# Tuning a helical minibinder against a bacterial HEPN domain protein

The starting design is a 63-residue minibinder that lays two helices across a mostly helical surface of a bacterial HEPN domain-containing protein.

The target sequence is: MDCPADMKSPATWLDLAGIKLAHARQIYEIGLYDDALSRLYYAMYYAAKAALLSEELDLRRHSSAIAKFRELFVITGRVDAKYLHTLGQAQSARERSDYAPFVPVDKEGVEEMFKAATAFIKKIKELLK

The binder starts as: ESELEEEYLFLGREGMRILEKAKRKIEENGGSEDLVRKYLSFKKLFEKSLRLFRRMVEEELAQ

The binder's first helix runs between two salt bridges, from E3 with target K49 to K21 with target D35. Its second helix sets F42 against target H23, Q26, I27 and I30, with S41 and L45 alongside.

All structures and binding outcomes here are computed, and none has been checked by experiment. Each step mutates the parent sequence, the best binder so far. Residues belong to the binder unless marked as the target's.

## What does E1->M/L61->R do?

This pair is predicted to boost binding and becomes the parent sequence. Neither original residue has a lasting contact with the target. M1 only grazes target R60, and R61 stays clear. F42 gains a backbone hydrogen bond to target Q26, but the mutated residues' own contacts explain little.

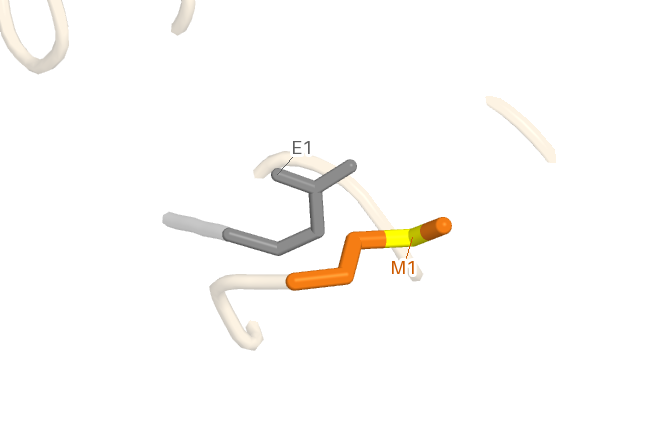
E1->M, with the old side chain gray and the new one orange; target residues, blue in close-ups, are too distant to appear here. Throughout, dashed lines are the polar contacts of just the one model drawn; the description keeps to bonds found in a majority of the models.

## How does L11->I/K21->I fare?

Computed binding goes down sharply. I21 still rests on target L32 but cannot form the lysine's salt bridge with target D35, while position 11 makes only glancing contacts either way. The missing charge pair is the likelier cause, though neither mutation is tested alone.

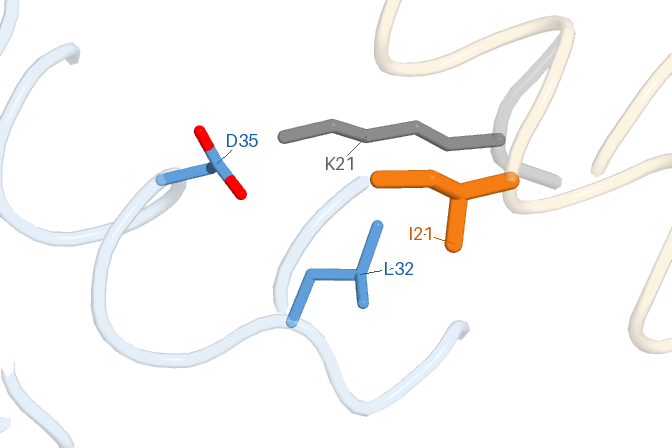
K21->I beside target L32 and D35.

## What happens with A22->Y/S41->A?

This variant is expected to be a much weaker binder. Y22 keeps the contact with target I30 and hydrogen-bonds to the backbone of target Q26, but A41 loses the serine's bond to that residue. The binder shifts, and E3 trades its salt bridge with target K49 for one with target R61. Tyrosine may be too bulky for the original fit.

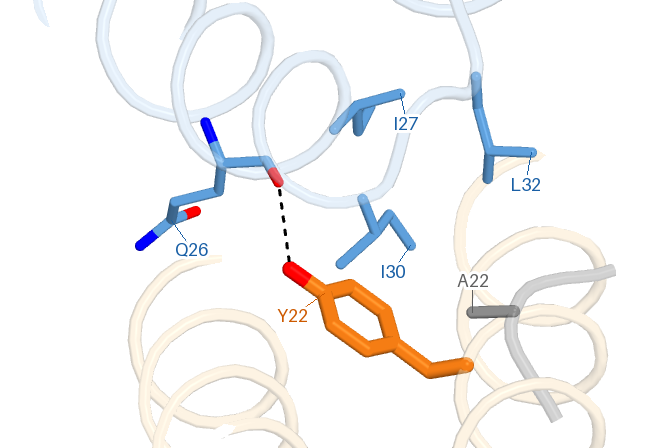
A22->Y among target Q26, I27, I30 and L32.

## Where does F10->Y/K21->S/S41->H lead?

The trio is predicted to diminish binding. Y10 lies against target Y42 as the phenylalanine does. S21, however, gives up the salt bridge to target D35, and H41 touches target Q26 without the serine's hydrogen bond. Either polar loss could matter.

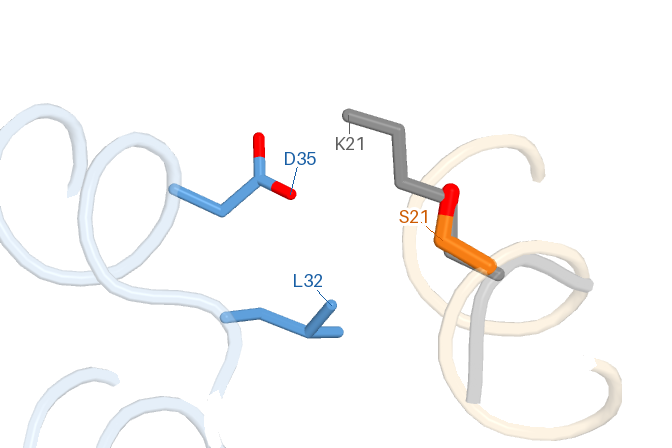
K21->S next to target L32 and D35.

## What comes of A22->L/F53->M?

The design is predicted to bind more weakly. Both positions keep their partners, L22 on target I30 and M53 on target L16, while F42 loses its packing against target Q26. A larger residue at 22 may disturb that patch, but the contacts give no firm explanation.

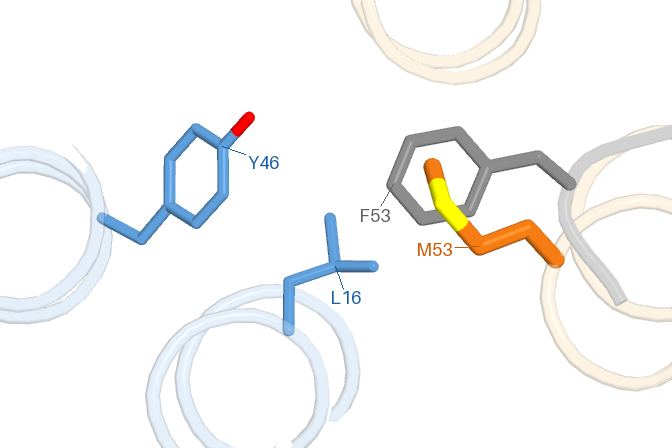
F53->M with target L16 and Y46.

## How does E3->F/E14->D/I18->L compare?

Computed binding goes down. F3 leans on target W13 and K49, losing the salt bridge to that lysine and the contact with target R60. D14 retains a salt bridge to target R39, and L18 still meets target I27 and D35, so suspicion falls mainly on position 3.

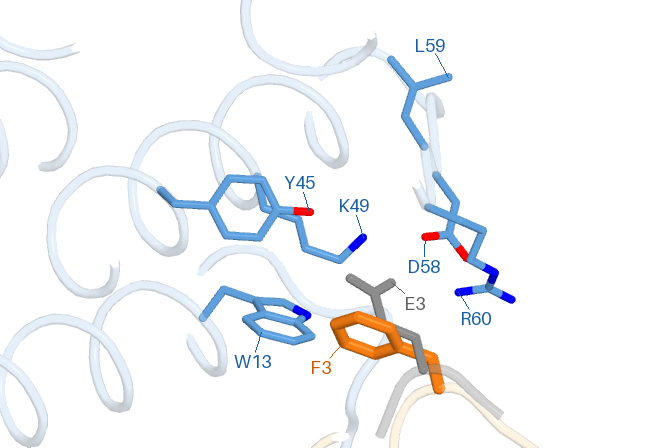
E3->F with nearby target residues, including W13, K49 and R60.

## What is the effect of L11->K/A22->P?

These mutations are predicted to be very harmful, and the binder has no reliable placement from which to read contacts. In the parent sequence, A22 sits against target I30 and L11 brushes target K20 and H23. Proline may distort the first helix, and lysine may bring like charges together.

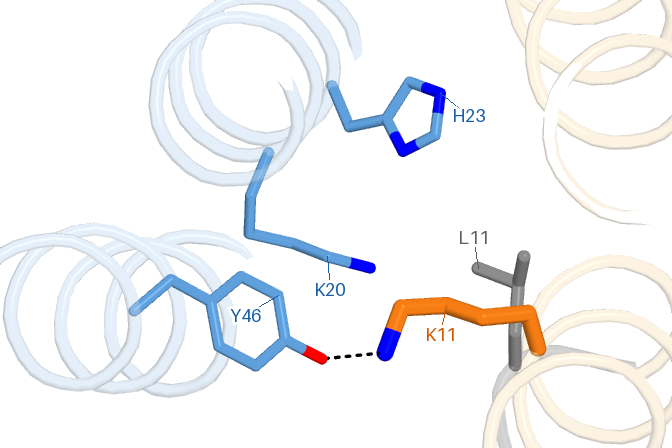
L11->K near target K20, H23 and Y46.

## What about K38->D/L45->K/M56->G?

The result is expected to be a far weaker binder. D38 puts a negative charge near target E29, where the parent offers a positive one. K45 loses the leucine's close fit against target A22, H23 and Q26, and G56 lets go of target A5. Repulsion and lost packing could both contribute.

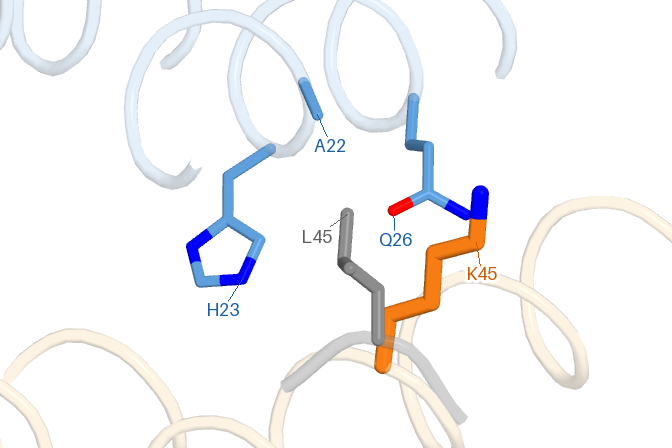
L45->K facing target A22, H23 and Q26.

## How does E7->V/E14->T/I18->V turn out?

This variant is predicted to bind more tightly and takes over as the parent sequence. T14 replaces a salt bridge to target R39 with side-chain and backbone hydrogen bonds. V18 keeps the contacts with target I27 and D35. V7 loses a hydrogen bond to target Y46, only skimming it and target W13. Shorter side chains may let the helix settle better, but no single mutation can take the credit.

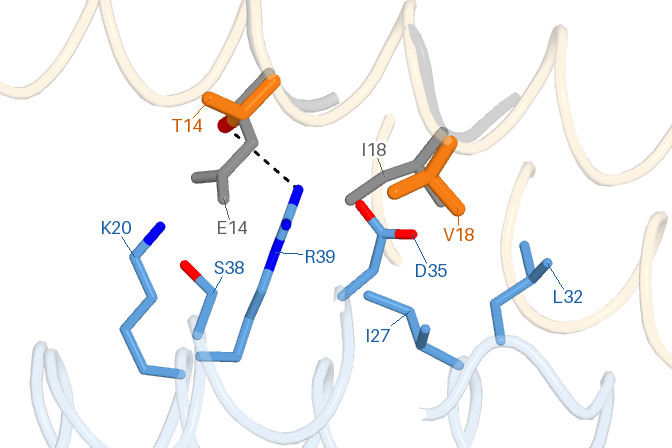
I18->V and E14->T with target residues including I27, D35 and R39.

## What follows from E3->I/K25->E?

Computed binding drops steeply, and no dependable bound arrangement emerges. In the parent sequence, E3 forms salt bridges with target K49 and R60, which isoleucine cannot do. Swapping K25 for glutamate also reverses a charge beside target I30, so either change could be responsible.

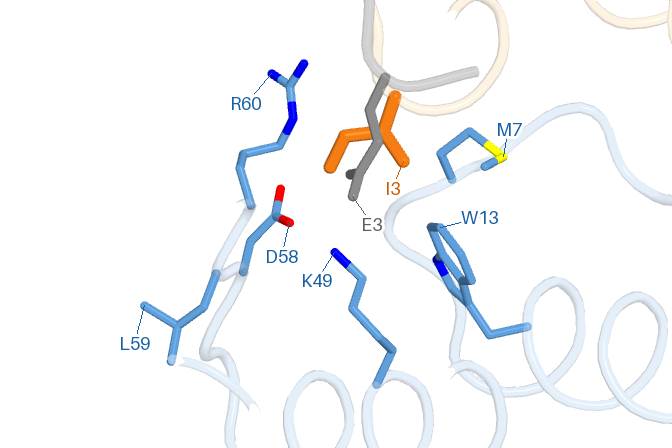
E3->I, overlaid on the parent's pose, near target W13, K49 and R60.

## What does G15->W/F42->I/E59->I change?

The combination is predicted to diminish binding greatly. I42 reaches target Q26 and I30 but loses the ring's contacts with target H23 and I27. W15 finds no lasting partner despite its size, and I59 settles against target A5. The reduced coverage at position 42 is a plausible cause.

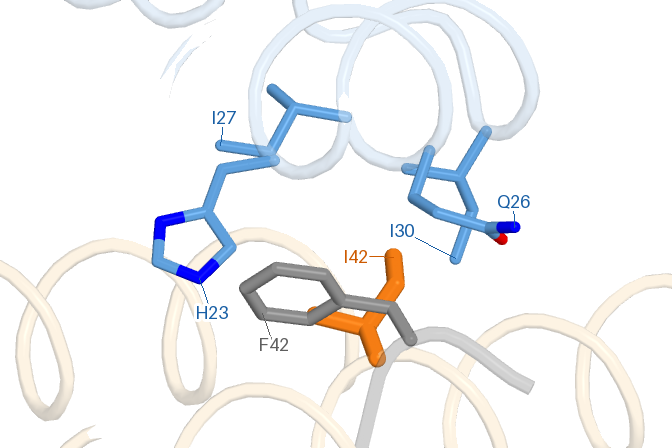
F42->I against target H23, Q26, I27 and I30.

## How does T14->D/K38->R do?

The pair is predicted to be harmless but no improvement, so the parent sequence stays. D14 exchanges hydrogen bonds to target R39 for salt bridges with target K20 and R39, and R38 adds one with target E29. Charged groups must shed water to pair up, which may cancel the gain.

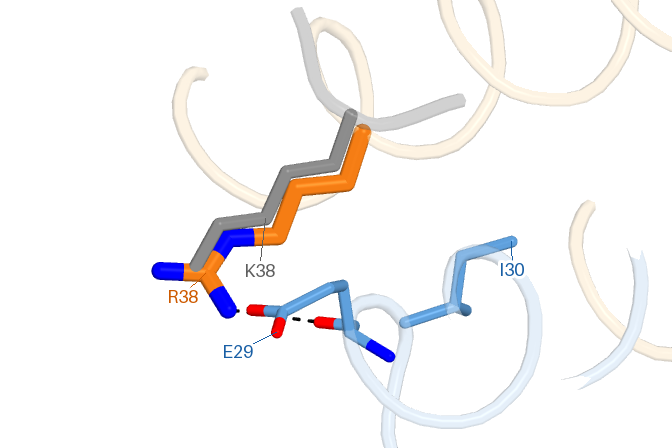
K38->R beside target E29 and I30.

## What results from E3->D/F42->Q?

This design is predicted to bind much more weakly. D3 keeps its charge but loses both salt bridges, suggesting that reach matters. Q42 hydrogen-bonds to target H23 but leaves the nonpolar target I27 and I30. The binder also shifts, and S41 loses its hydrogen bond to target Q26.

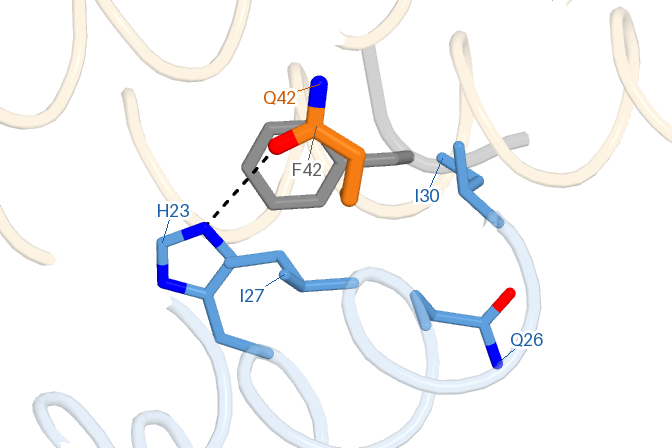
F42->Q among target H23, Q26, I27 and I30.

## Where does L52->K/F53->V land?

Computed binding goes up, making this the new parent sequence. Position 52 moves from target C3 to light contact with target D15 and I19, while V53 stays on target L16. On the other helix, V7 now nestles against target W13, L16 and Y46, so the benefit may be partly indirect.

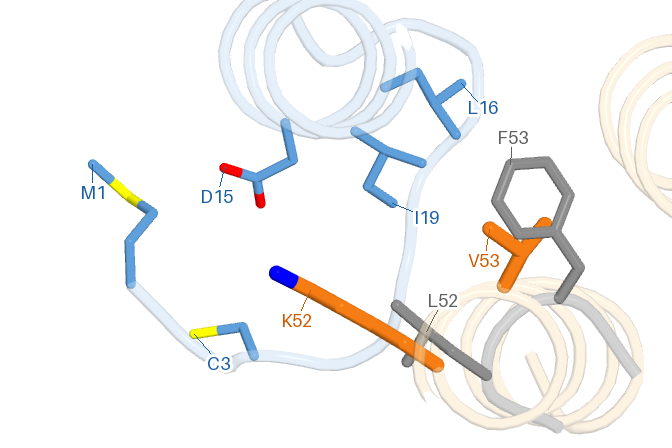
L52->K and F53->V with target residues including C3, D15, L16 and I19.

## What does F10->Q/K52->Y bring?

Predicted binding is essentially unchanged, and the mutations are not kept. Q10 holds on to target Y42 and adds a hydrogen bond to target K20. Y52 bonds to target D15 and rests on target I19. V53 loses contact with target L16, perhaps offsetting these additions.

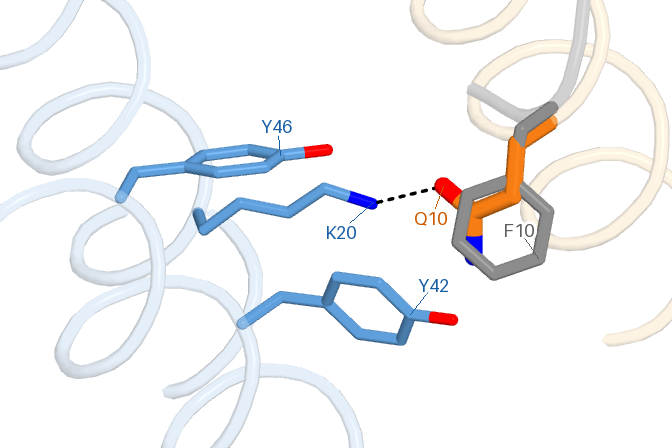
F10->Q near target K20, Y42 and Y46.

## How does V7->S/T14->W play out?

This step is predicted to be harmful. Small, polar S7 gives up the valine's packing against target W13, L16 and Y46. W14 lies against target H23 and R39 without the threonine's hydrogen bonds. F10 also slips off target Y42, so the cost may be spread along the helix.

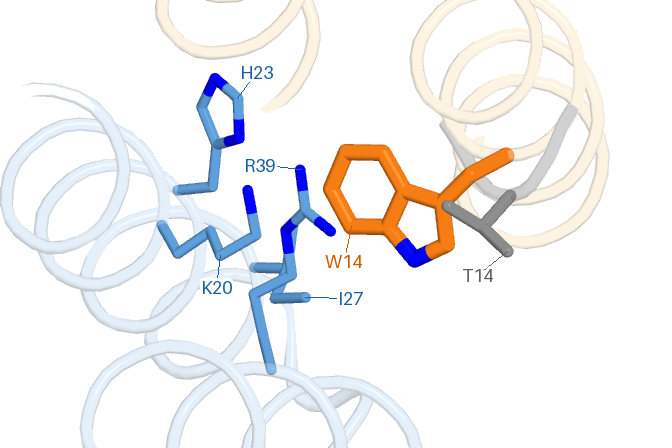
T14->W with target K20, H23, I27 and R39.

## What happens with E3->H/A22->T/K38->M?

Computed binding holds about level, and the parent sequence stands. H3 keeps contact with target W13 and R60 and hydrogen-bonds to target K49, which may stand in for the salt bridges. T22 still fits against target I30, and M38 moves there from target E29.

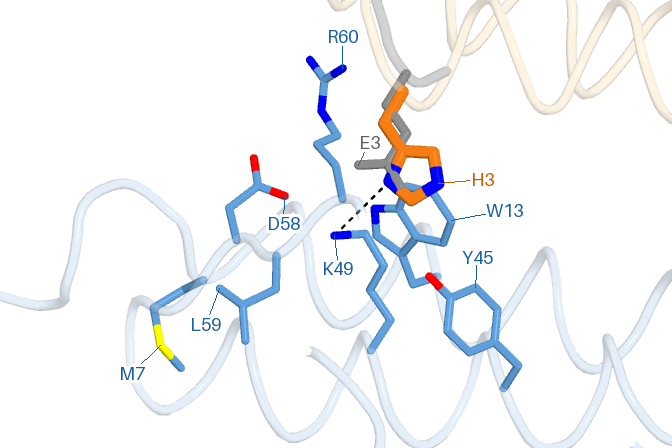
E3->H amid target residues including W13, K49 and R60.

## The design with E1->M/E7->V/E14->T/I18->V/L52->K/F53->V/L61->R

The best design overall comes from the L52->K/F53->V step and is expected to be a far stronger binder than the start.

Its sequence is: MSELEEVYLFLGRTGMRVLEKAKRKIEENGGSEDLVRKYLSFKKLFEKSLRKVRRMVEEERAQ

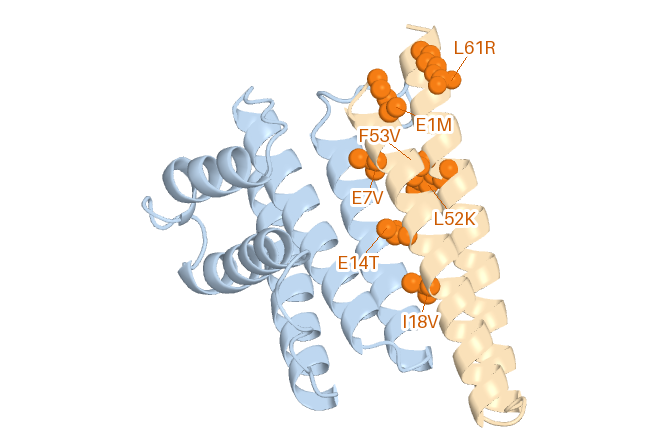
The final complex, with the target pale blue, the binder pale orange and side chains that differ from the start as orange spheres.

## What this target wants

Because every step combines mutations, preferences at single positions are inferences. On the first helix, the predictions favor polar anchors at both ends: glutamate, or possibly histidine, at 3 to reach target K49, and lysine at 21 to pair with target D35. Between them they favor a compact set, with V7 against target W13, L16 and Y46, T14 bonding to target R39, and V18 on target I27. Position 22, facing target I30, does best when small.

On the second helix, they favor an aromatic F42 spanning target H23, Q26, I27 and I30, flanked by hydrogen-bonding S41 and nonpolar L45. Farther along, K52 with V53 is preferred to the starting pair. Positions 10 and 38 appear more forgiving.

The predictions argue against bulk or proline at 22, a nonpolar or shortened side chain at 3, an acid at 38 beside target E29, and losing the ring at 42. Extra salt bridges or hydrogen bonds do not reliably raise computed binding.